Student: One lysine on this target catches my eye, because two aspartates and a tryptophan from the binder's light chain all gather around it. The target is the 50S ribosomal protein L29 from an unclassified Candidatus Peregrinibacteria, and the binder is an antibody Fv, a heavy and a light variable domain.
Target sequence: MAESKIKQLVENAAFLTQDQKAKMLRLTAKMTPEKLTQIEQFFENTQRDIADMIRVQNAKRQKITSKNG
Starting binder, heavy then light: VH: QVQLQQSGAEVKKPGESLKISCEASGYSLEGLLIGWVRQMPGKGLEWMGIILIYYGGTRYSPPFQGQVTITADRSITTAYLEWSSLKASDTAMYYCARGNIRESFGFLDPWGQGTLVTVSS VL: DIQMTQSPDSLAVSLGERATINCESSQTSSSYGLISEFSAWYQQKPGQPPKLLISWADDRASGVPDRFSGSGSGTSFTLTISSLQAEDVAVYYCQQSLKLPRTFGQGTRLEIK

This is the structural model for those sequences.
Amino acid sequence: MAESKIKQLVENAAFLTQDQKAKMLRLTAKMTPEKLTQIEQFFENTQRDIADMIRVQNAKRQKITSKNG
Amino acid sequence: QVQLQQSGAEVKKPGESLKISCEASGYSLEGLLIGWVRQMPGKGLEWMGIILIYYGGTRYSPPFQGQVTITADRSITTAYLEWSSLKASDTAMYYCARGNIRESFGFLDPWGQGTLVTVSS
Amino acid sequence: DIQMTQSPDSLAVSLGERATINCESSQTSSSYGLISEFSAWYQQKPGQPPKLLISWADDRASGVPDRFSGSGSGTSFTLTISSLQAEDVAVYYCQQSLKLPRTFGQGTRLEIK
Repeated sequence: MAESKIKQLVENAAFLTQDQKAKMLRLTAKMTPEKLTQIEQFFENTQRDIADMIRVQNAKRQKITSKNG
Repeated sequence: QVQLQQSGAEVKKPGESLKISCEASGYSLEGLLIGWVRQMPGKGLEWMGIILIYYGGTRYSPPFQGQVTITADRSITTAYLEWSSLKASDTAMYYCARGNIRESFGFLDPWGQGTLVTVSS
Repeated sequence: DIQMTQSPDSLAVSLGERATINCESSQTSSSYGLISEFSAWYQQKPGQPPKLLISWADDRASGVPDRFSGSGSGTSFTLTISSLQAEDVAVYYCQQSLKLPRTFGQGTRLEIK
């Protein structure tokens, strides 16, 4: 049984709570294919935005640790 | 119980610098977002930008990029909004508001009480 | 950037009557069909900070009375107050959370007729 890419994106999203995941699954079950493509883009953009905001601090942390160590 | 406490009202002259604060309490630090929202006198809400306090990463709305700086001190769970050189057009109410990358990811709840900044000669 | 336009700019509604506020996004994005799902409404009473009313199109925030409801389709969504009370006098703002930067509508002033 093949699962949709959308279902996997929703279930694996670290930026959603369990209740938000459940709502998103209900919403996407009723969406057109065009809208589902837009959901994929939303997830990818959101994950990228979060990763970028985290990555800046991780680089700063590594730099500070190297100087103190 | 999450609370946001902002610093007090400011009366400044054009060209002066200013740094206002928003202290969050009662909240888990790691996913905490603080957003800043401007409301000019008699006008609506303008989304200025956000900071992920623990990590320090920021995103700005384009009109505010390069016009203000959003920073944080995660040791006291506080976000800051800073101007290097105030203009009269910076006269406004400034709100901070909470988000979380794992819970609300773009909706703002709760809001601080606001910091009124008045810039006049 | 996604622009949000509310209508009307102001309205007056009699106590106990229904109030309806609309929000529509200007569209230049391939994500047109998601804006209503990633929308929120805020209430700002006179002299107070804004307060979240509705997120995810139709989820009431904690403590928000059930007379407040949200709905929408595509690029258009609404806030409805089913039976207006005096304490509902406020300015109401819509917001999109589909893309950064987030954007607010210009606001709708609601008064008692």

Tutor: That lysine is the target's Lys23. Its neighbors on the target are mostly greasy: Met24, Leu27, Ile39, Phe42, Ile50 and Met53, nearly all on helices. Residues are counted straight along each chain shown, not by an antibody scheme. Structures and binding effects here are all computed estimates, and only experiments could confirm them. Each swap is made on the best design so far, which I call the reference.

Student: Start with the second heavy loop, CDR-H2. What does changing heavy glycine 57 to valine do?

Tutor: The swap is strongly disfavored by the calculation, so the reference keeps glycine. Gly57 only grazes the target's Met53, and with valine the model can no longer place this residue with confidence. Glycine has no side chain, so the likely problem is that valine's branched bulk doesn't fit here.

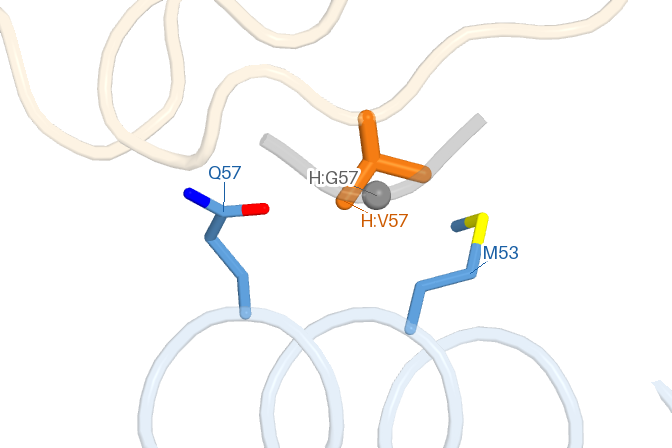
Close-up of heavy glycine 57 to valine, with the old side chain gray, the new one orange, and the target's Met53 and Gln57 blue. These views use one predicted model apiece and draw its polar contacts as dashes; the text goes by what most predictions agree on, which may be fewer bonds.

Student: In the same loop, what about heavy leucine 52 to phenylalanine?

Tutor: It is predicted to bind far worse, and leucine stays. Leu52 rests against the target's Met53, a greasy match. Phenylalanine is greasy too, but the model gives it no reliable position. Since both side chains are nonpolar, size is the likelier culprit: the ring may be too large for the space leucine fills.

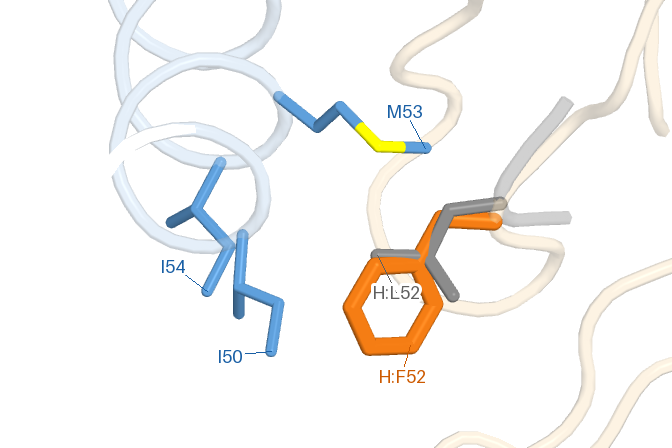
Close-up of heavy leucine 52 to phenylalanine, near the target's Ile50, Met53 and Ile54.

Student: Now heavy tyrosine 54 to aspartate, still in CDR-H2. The target has an arginine nearby, so could a negative charge matter?

Tutor: Predicted affinity holds about level, and the reference is unchanged. Tyr54 makes only light contact with the target's Gln57 and Arg61. Aspartate keeps a light touch on Arg61, but the model shows no salt bridge. The opposite charges suit each other in principle; perhaps they sit too loosely here to count for much.

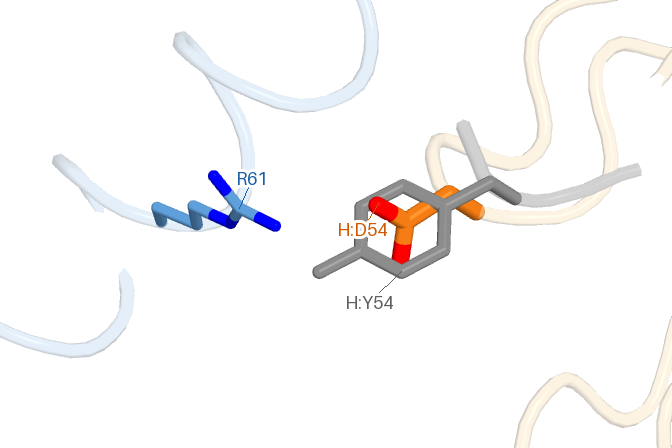
Close-up of heavy tyrosine 54 to aspartate, near the target's Arg61.

Student: Turning to the light chain, what happens when aspartate 58 in CDR-L2 becomes tyrosine?

Tutor: This one ranks worse, so the aspartate remains. Asp58 forms a salt bridge with the target's Lys23. Tyrosine merely brushes Lys23 and Leu27, and the neighboring light Trp56 loses its backbone hydrogen bond to Lys23 as well. The plain inference is that a positive lysine wants a negative partner, which tyrosine can't be.

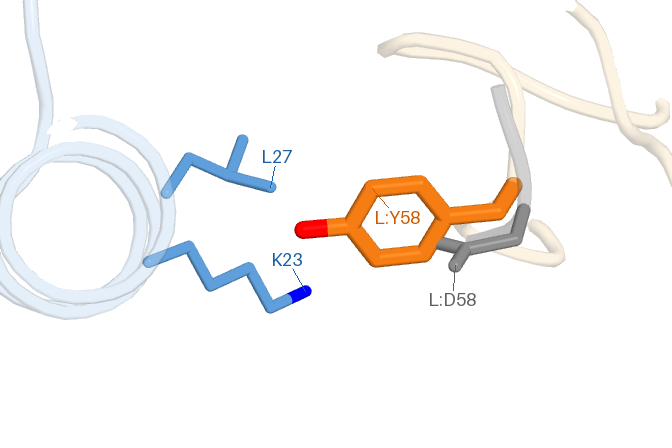
Close-up of light aspartate 58 to tyrosine, near the target's Lys23 and Leu27.

Student: And light tyrosine 32 to threonine, in CDR-L1?

Tutor: There is little to separate the two in the prediction, and tyrosine is kept. Tyr32 skims the target's Gln38, while the smaller threonine has no lasting contact with the target. Light Glu37 also loses its packing against the target's Leu27 in this model. Tyr32 had little contact to lose, which may be why the ranking hardly moves.

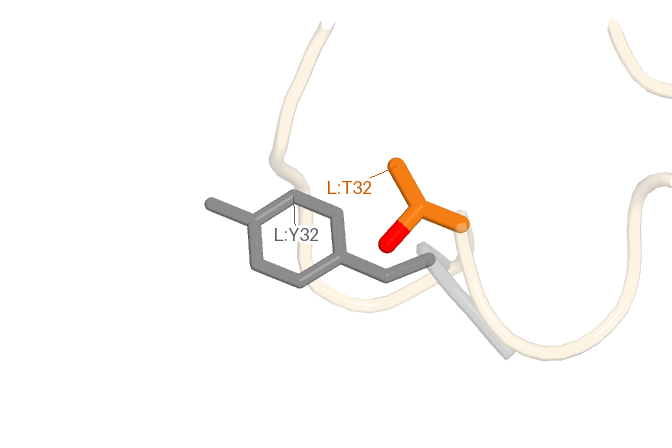
Close-up of light tyrosine 32 to threonine, with no target residue close enough to be drawn.

Student: You mention light Glu37. What if that glutamate, also in CDR-L1, becomes leucine?

Tutor: The swap is favored by the calculation, and it is carried forward: the reference now has light Leu37. The glutamate lies against the target's Leu27 despite its charge. Leucine keeps that contact and adds the target's Met24. A nonpolar side chain probably suits these two greasy residues better than a charged one.

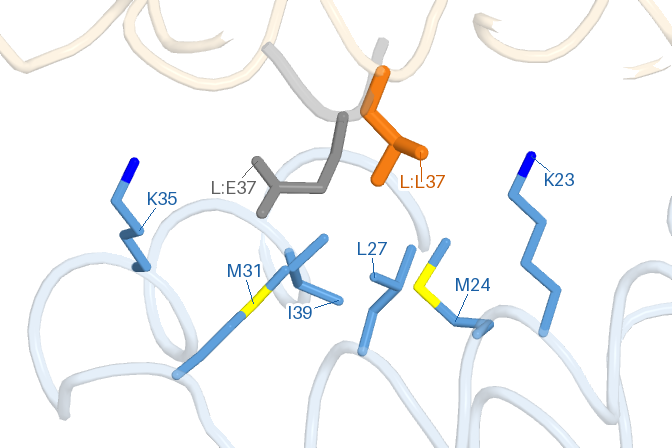
Close-up of light glutamate 37 to leucine, near the target's Lys23, Met24, Leu27, Met31, Lys35 and Ile39.

Student: Back to CDR-H2 with a small change: heavy isoleucine 50 to valine.

Tutor: The modelled interaction gets weaker, and isoleucine stays. Ile50 sits snugly against the target's Met53, whereas valine makes only slight contact with it. Valine is one carbon shorter, so the simplest reading is that it fills less of the space beside the methionine.

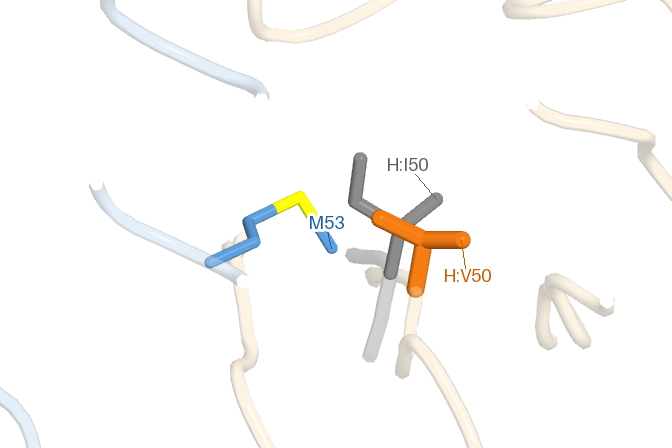
Close-up of heavy isoleucine 50 to valine, near the target's Met53.

Student: Next, light leucine 34 to phenylalanine in CDR-L1. Would a bigger greasy group reach more of the target?

Tutor: It does reach more, yet it is predicted to bind far worse, and leucine is retained. Leu34 contacts the target's Gln38 and Ile39; phenylalanine keeps both and adds Phe42. Meanwhile, light Leu100 loses its contact with the target's Asp49. The larger ring may be disturbing its surroundings, but these contacts alone don't account for so large a drop.

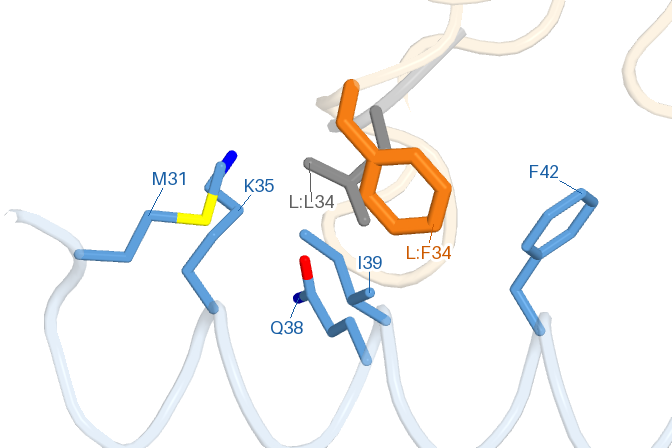
Close-up of light leucine 34 to phenylalanine, near the target's Met31, Lys35, Gln38, Ile39 and Phe42.

Student: Return to light position 37, now leucine in the reference. How does leucine 37 to tyrosine fare?

Tutor: It ranks worse, so Leu37 stays. Leucine touches the target's Met24 and Leu27. Tyrosine holds on to Leu27 but trades Met24 for Met31. Tyrosine is bulkier and carries a polar hydroxyl, and either feature could make it a poorer match than compact, fully nonpolar leucine.

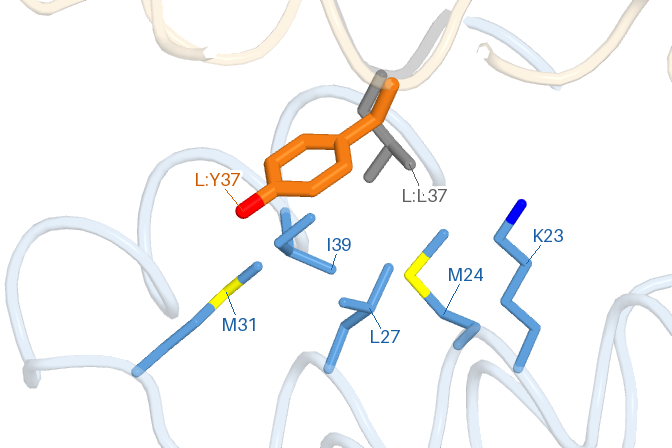
Close-up of light leucine 37 to tyrosine, near the target's Lys23, Met24, Leu27, Met31 and Ile39.

Student: Heavy isoleucine 53 to leucine, in CDR-H2, looks very conservative. Does it register?

Tutor: Yes: predicted affinity falls, and isoleucine is kept. Neither side chain has a lasting contact with the target, so the contacts don't explain the result. The two are equal in size and greasiness and differ only in where they branch. An effect within the loop is possible, but nothing here shows one.

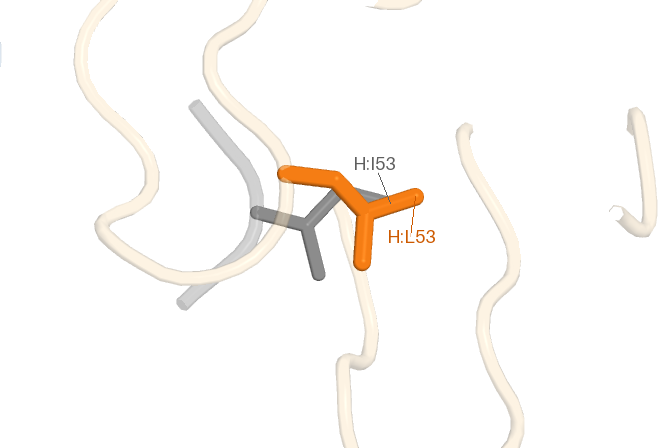
Close-up of heavy isoleucine 53 to leucine, with no target residue close enough to be drawn.

Student: Now the third heavy loop, CDR-H3: glycine 106 to phenylalanine, a very large change in size.

Tutor: The modelled interaction gets stronger, and this swap is carried forward alongside light Leu37. Gly106 has no lasting contact with the target. Phenylalanine settles against the target's Phe15, Phe42 and Thr46. A large aromatic side chain plausibly suits this spot because it offers nonpolar surface to two target phenylalanines where glycine offers almost none.

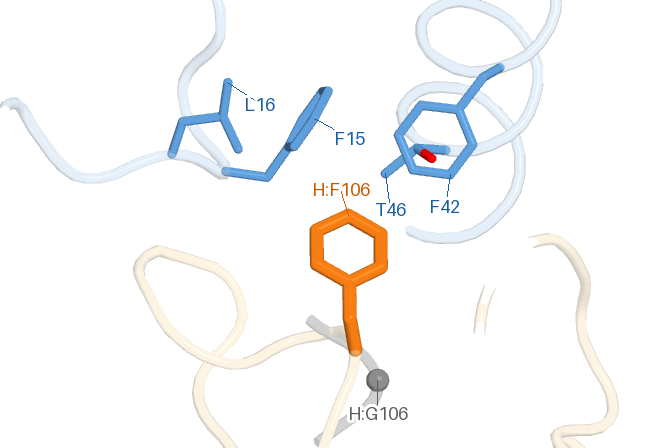
Close-up of heavy glycine 106 to phenylalanine, near the target's Phe15, Leu16, Phe42 and Thr46.

Student: In the same loop, what about heavy arginine 102 to isoleucine?

Tutor: It is predicted to bind far worse, so arginine remains. Arg102 lightly touches the target's Ala14, Phe15, Leu16 and Thr17. The isoleucine version gains a hydrogen bond between its own backbone and that of Leu16, but light Phe38 loses its packing against Met24. Isoleucine is shorter and uncharged, which may cost some of the reach along this loop, though the contacts explain the size of the fall only in part.

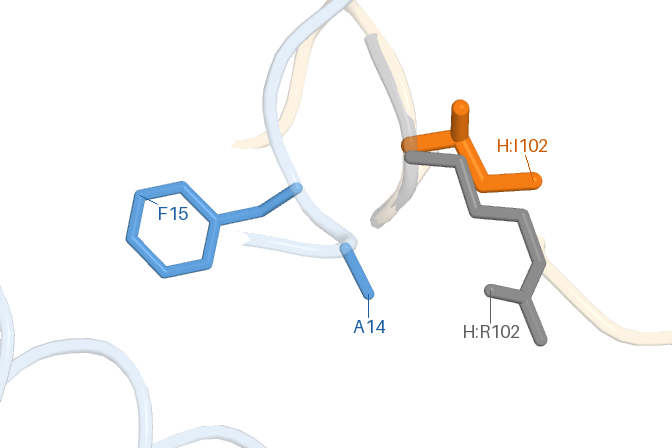
Close-up of heavy arginine 102 to isoleucine, near the target's Ala14 and Phe15.

Student: Then light leucine 98 to tyrosine, in CDR-L3?

Tutor: The calculation sees no real difference, and leucine stays. Both side chains lie against the target's Phe42. That ring can apparently accept either a greasy or an aromatic partner, so the exchange gains nothing clear.

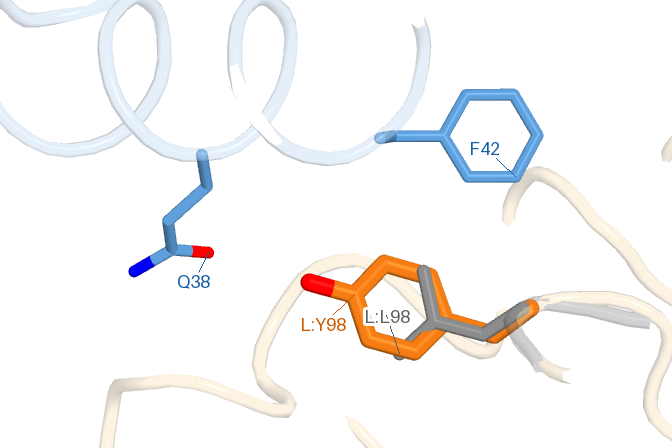
Close-up of light leucine 98 to tyrosine, near the target's Gln38 and Phe42.

Student: Heavy arginine 59 to asparagine, in CDR-H2, removes a positive charge. What follows?

Tutor: The ranking is about even, and arginine is kept. Arg59 forms a salt bridge with the target's Asp49, and asparagine, which is neutral, has no lasting contact. On contacts alone I'd expect a loss, so the result isn't explained by them. This charge pair seems to add little in the prediction.

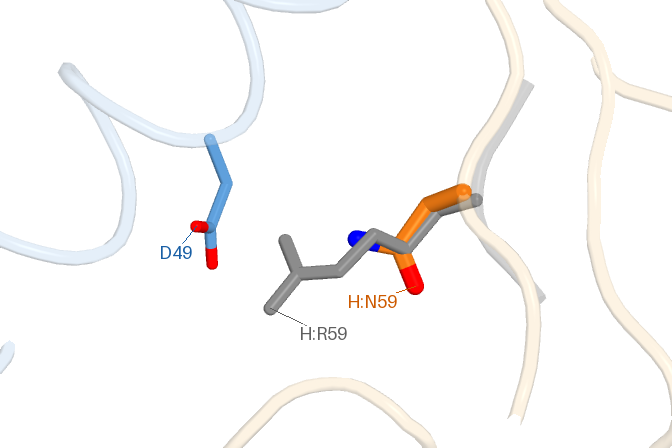
Close-up of heavy arginine 59 to asparagine, near the target's Asp49.

Student: What about heavy glutamate 103 to tyrosine, in CDR-H3?

Tutor: Predicted affinity barely shifts, and glutamate stays. In both versions the residue's backbone makes a hydrogen bond to the target's Gln20. Since the backbone does that work, it makes sense that a very different side chain can be tolerated.

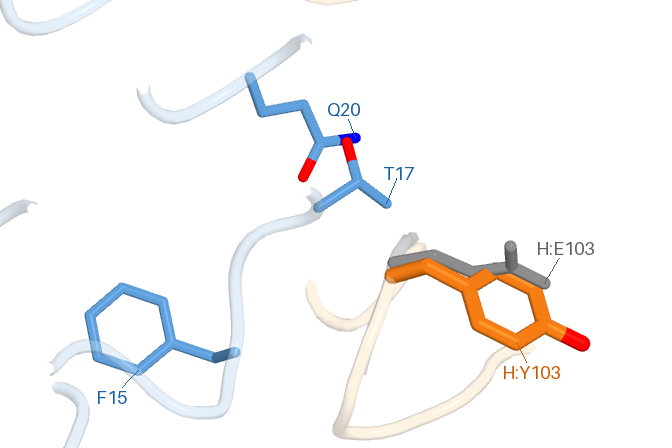
Close-up of heavy glutamate 103 to tyrosine, near the target's Phe15, Thr17 and Gln20.

Student: And heavy isoleucine 101 to leucine, just beside it?

Tutor: It comes out roughly equal, and the reference keeps isoleucine. Either side chain rests against the target's Ile50, which fits their equal size and nonpolar character. Heavy Phe105 loses a contact with the target's Asp49 in this model, without a visible change in rank.

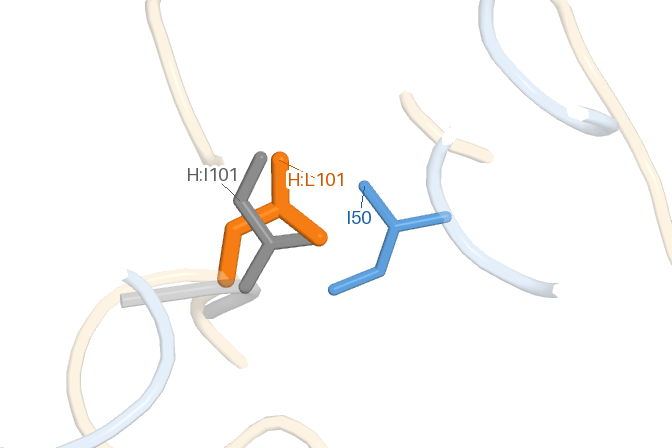
Close-up of heavy isoleucine 101 to leucine, near the target's Ile50.

Student: Consider heavy tyrosine 55 to glutamate, in CDR-H2.

Tutor: The two are nearly tied in the calculation, and tyrosine stays. Tyr55 leans on the target's Ile54, while glutamate shifts to Gln57. One plausible reading is that a greasy contact is exchanged for a polar one of similar value.

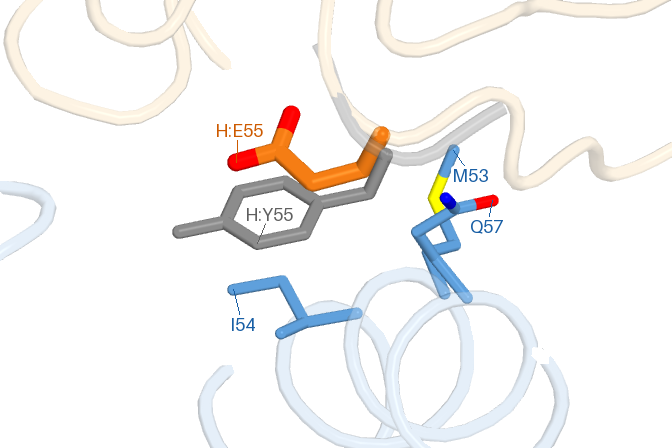
Close-up of heavy tyrosine 55 to glutamate, near the target's Met53, Ile54 and Gln57.

Student: So which design stands as the best overall?

Tutor: The one with two swaps, light glutamate 37 to leucine and heavy glycine 106 to phenylalanine. It is predicted to bind far better than the start, and its modelled interface is a confident one.
Final binder, heavy then light: VH: QVQLQQSGAEVKKPGESLKISCEASGYSLEGLLIGWVRQMPGKGLEWMGIILIYYGGTRYSPPFQGQVTITADRSITTAYLEWSSLKASDTAMYYCARGNIRESFFFLDPWGQGTLVTVSS VL: DIQMTQSPDSLAVSLGERATINCESSQTSSSYGLISLFSAWYQQKPGQPPKLLISWADDRASGVPDRFSGSGSGTSFTLTISSLQAEDVAVYYCQQSLKLPRTFGQGTRLEIK

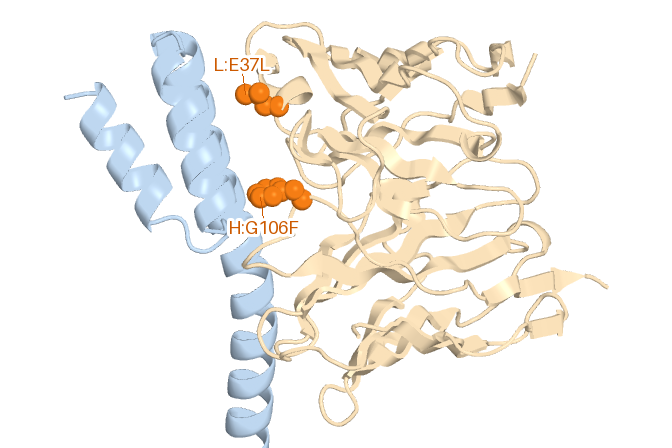
The whole final complex, with the target pale blue, the binder pale orange, and the side chains that differ from the start shown as orange spheres.

Student: What, then, does this target want from a binder?

Tutor: The predictions favor greasy side chains of the right size. At light 37, leucine does better than glutamate or tyrosine beside the target's Met24 and Leu27. At heavy 106, phenylalanine beats glycine by meeting Phe15 and Phe42. Near Met53, heavy Ile50 and Leu52 are best left alone: valine is worse at 50, phenylalanine far worse at 52.

They also favor a negative charge at light 58 for Lys23, and keeping heavy Arg102, although its light contacts only partly show why. Avoid added bulk at heavy 57 and light 34. Leave heavy Ile53 as it is too, for reasons the contacts don't reveal.

Heavy 54, 55, 59, 101 and 103, and light 32 and 98, tolerate the single swaps tried, so they look like freer places to vary. That tolerance is shown one swap at a time, not for several together.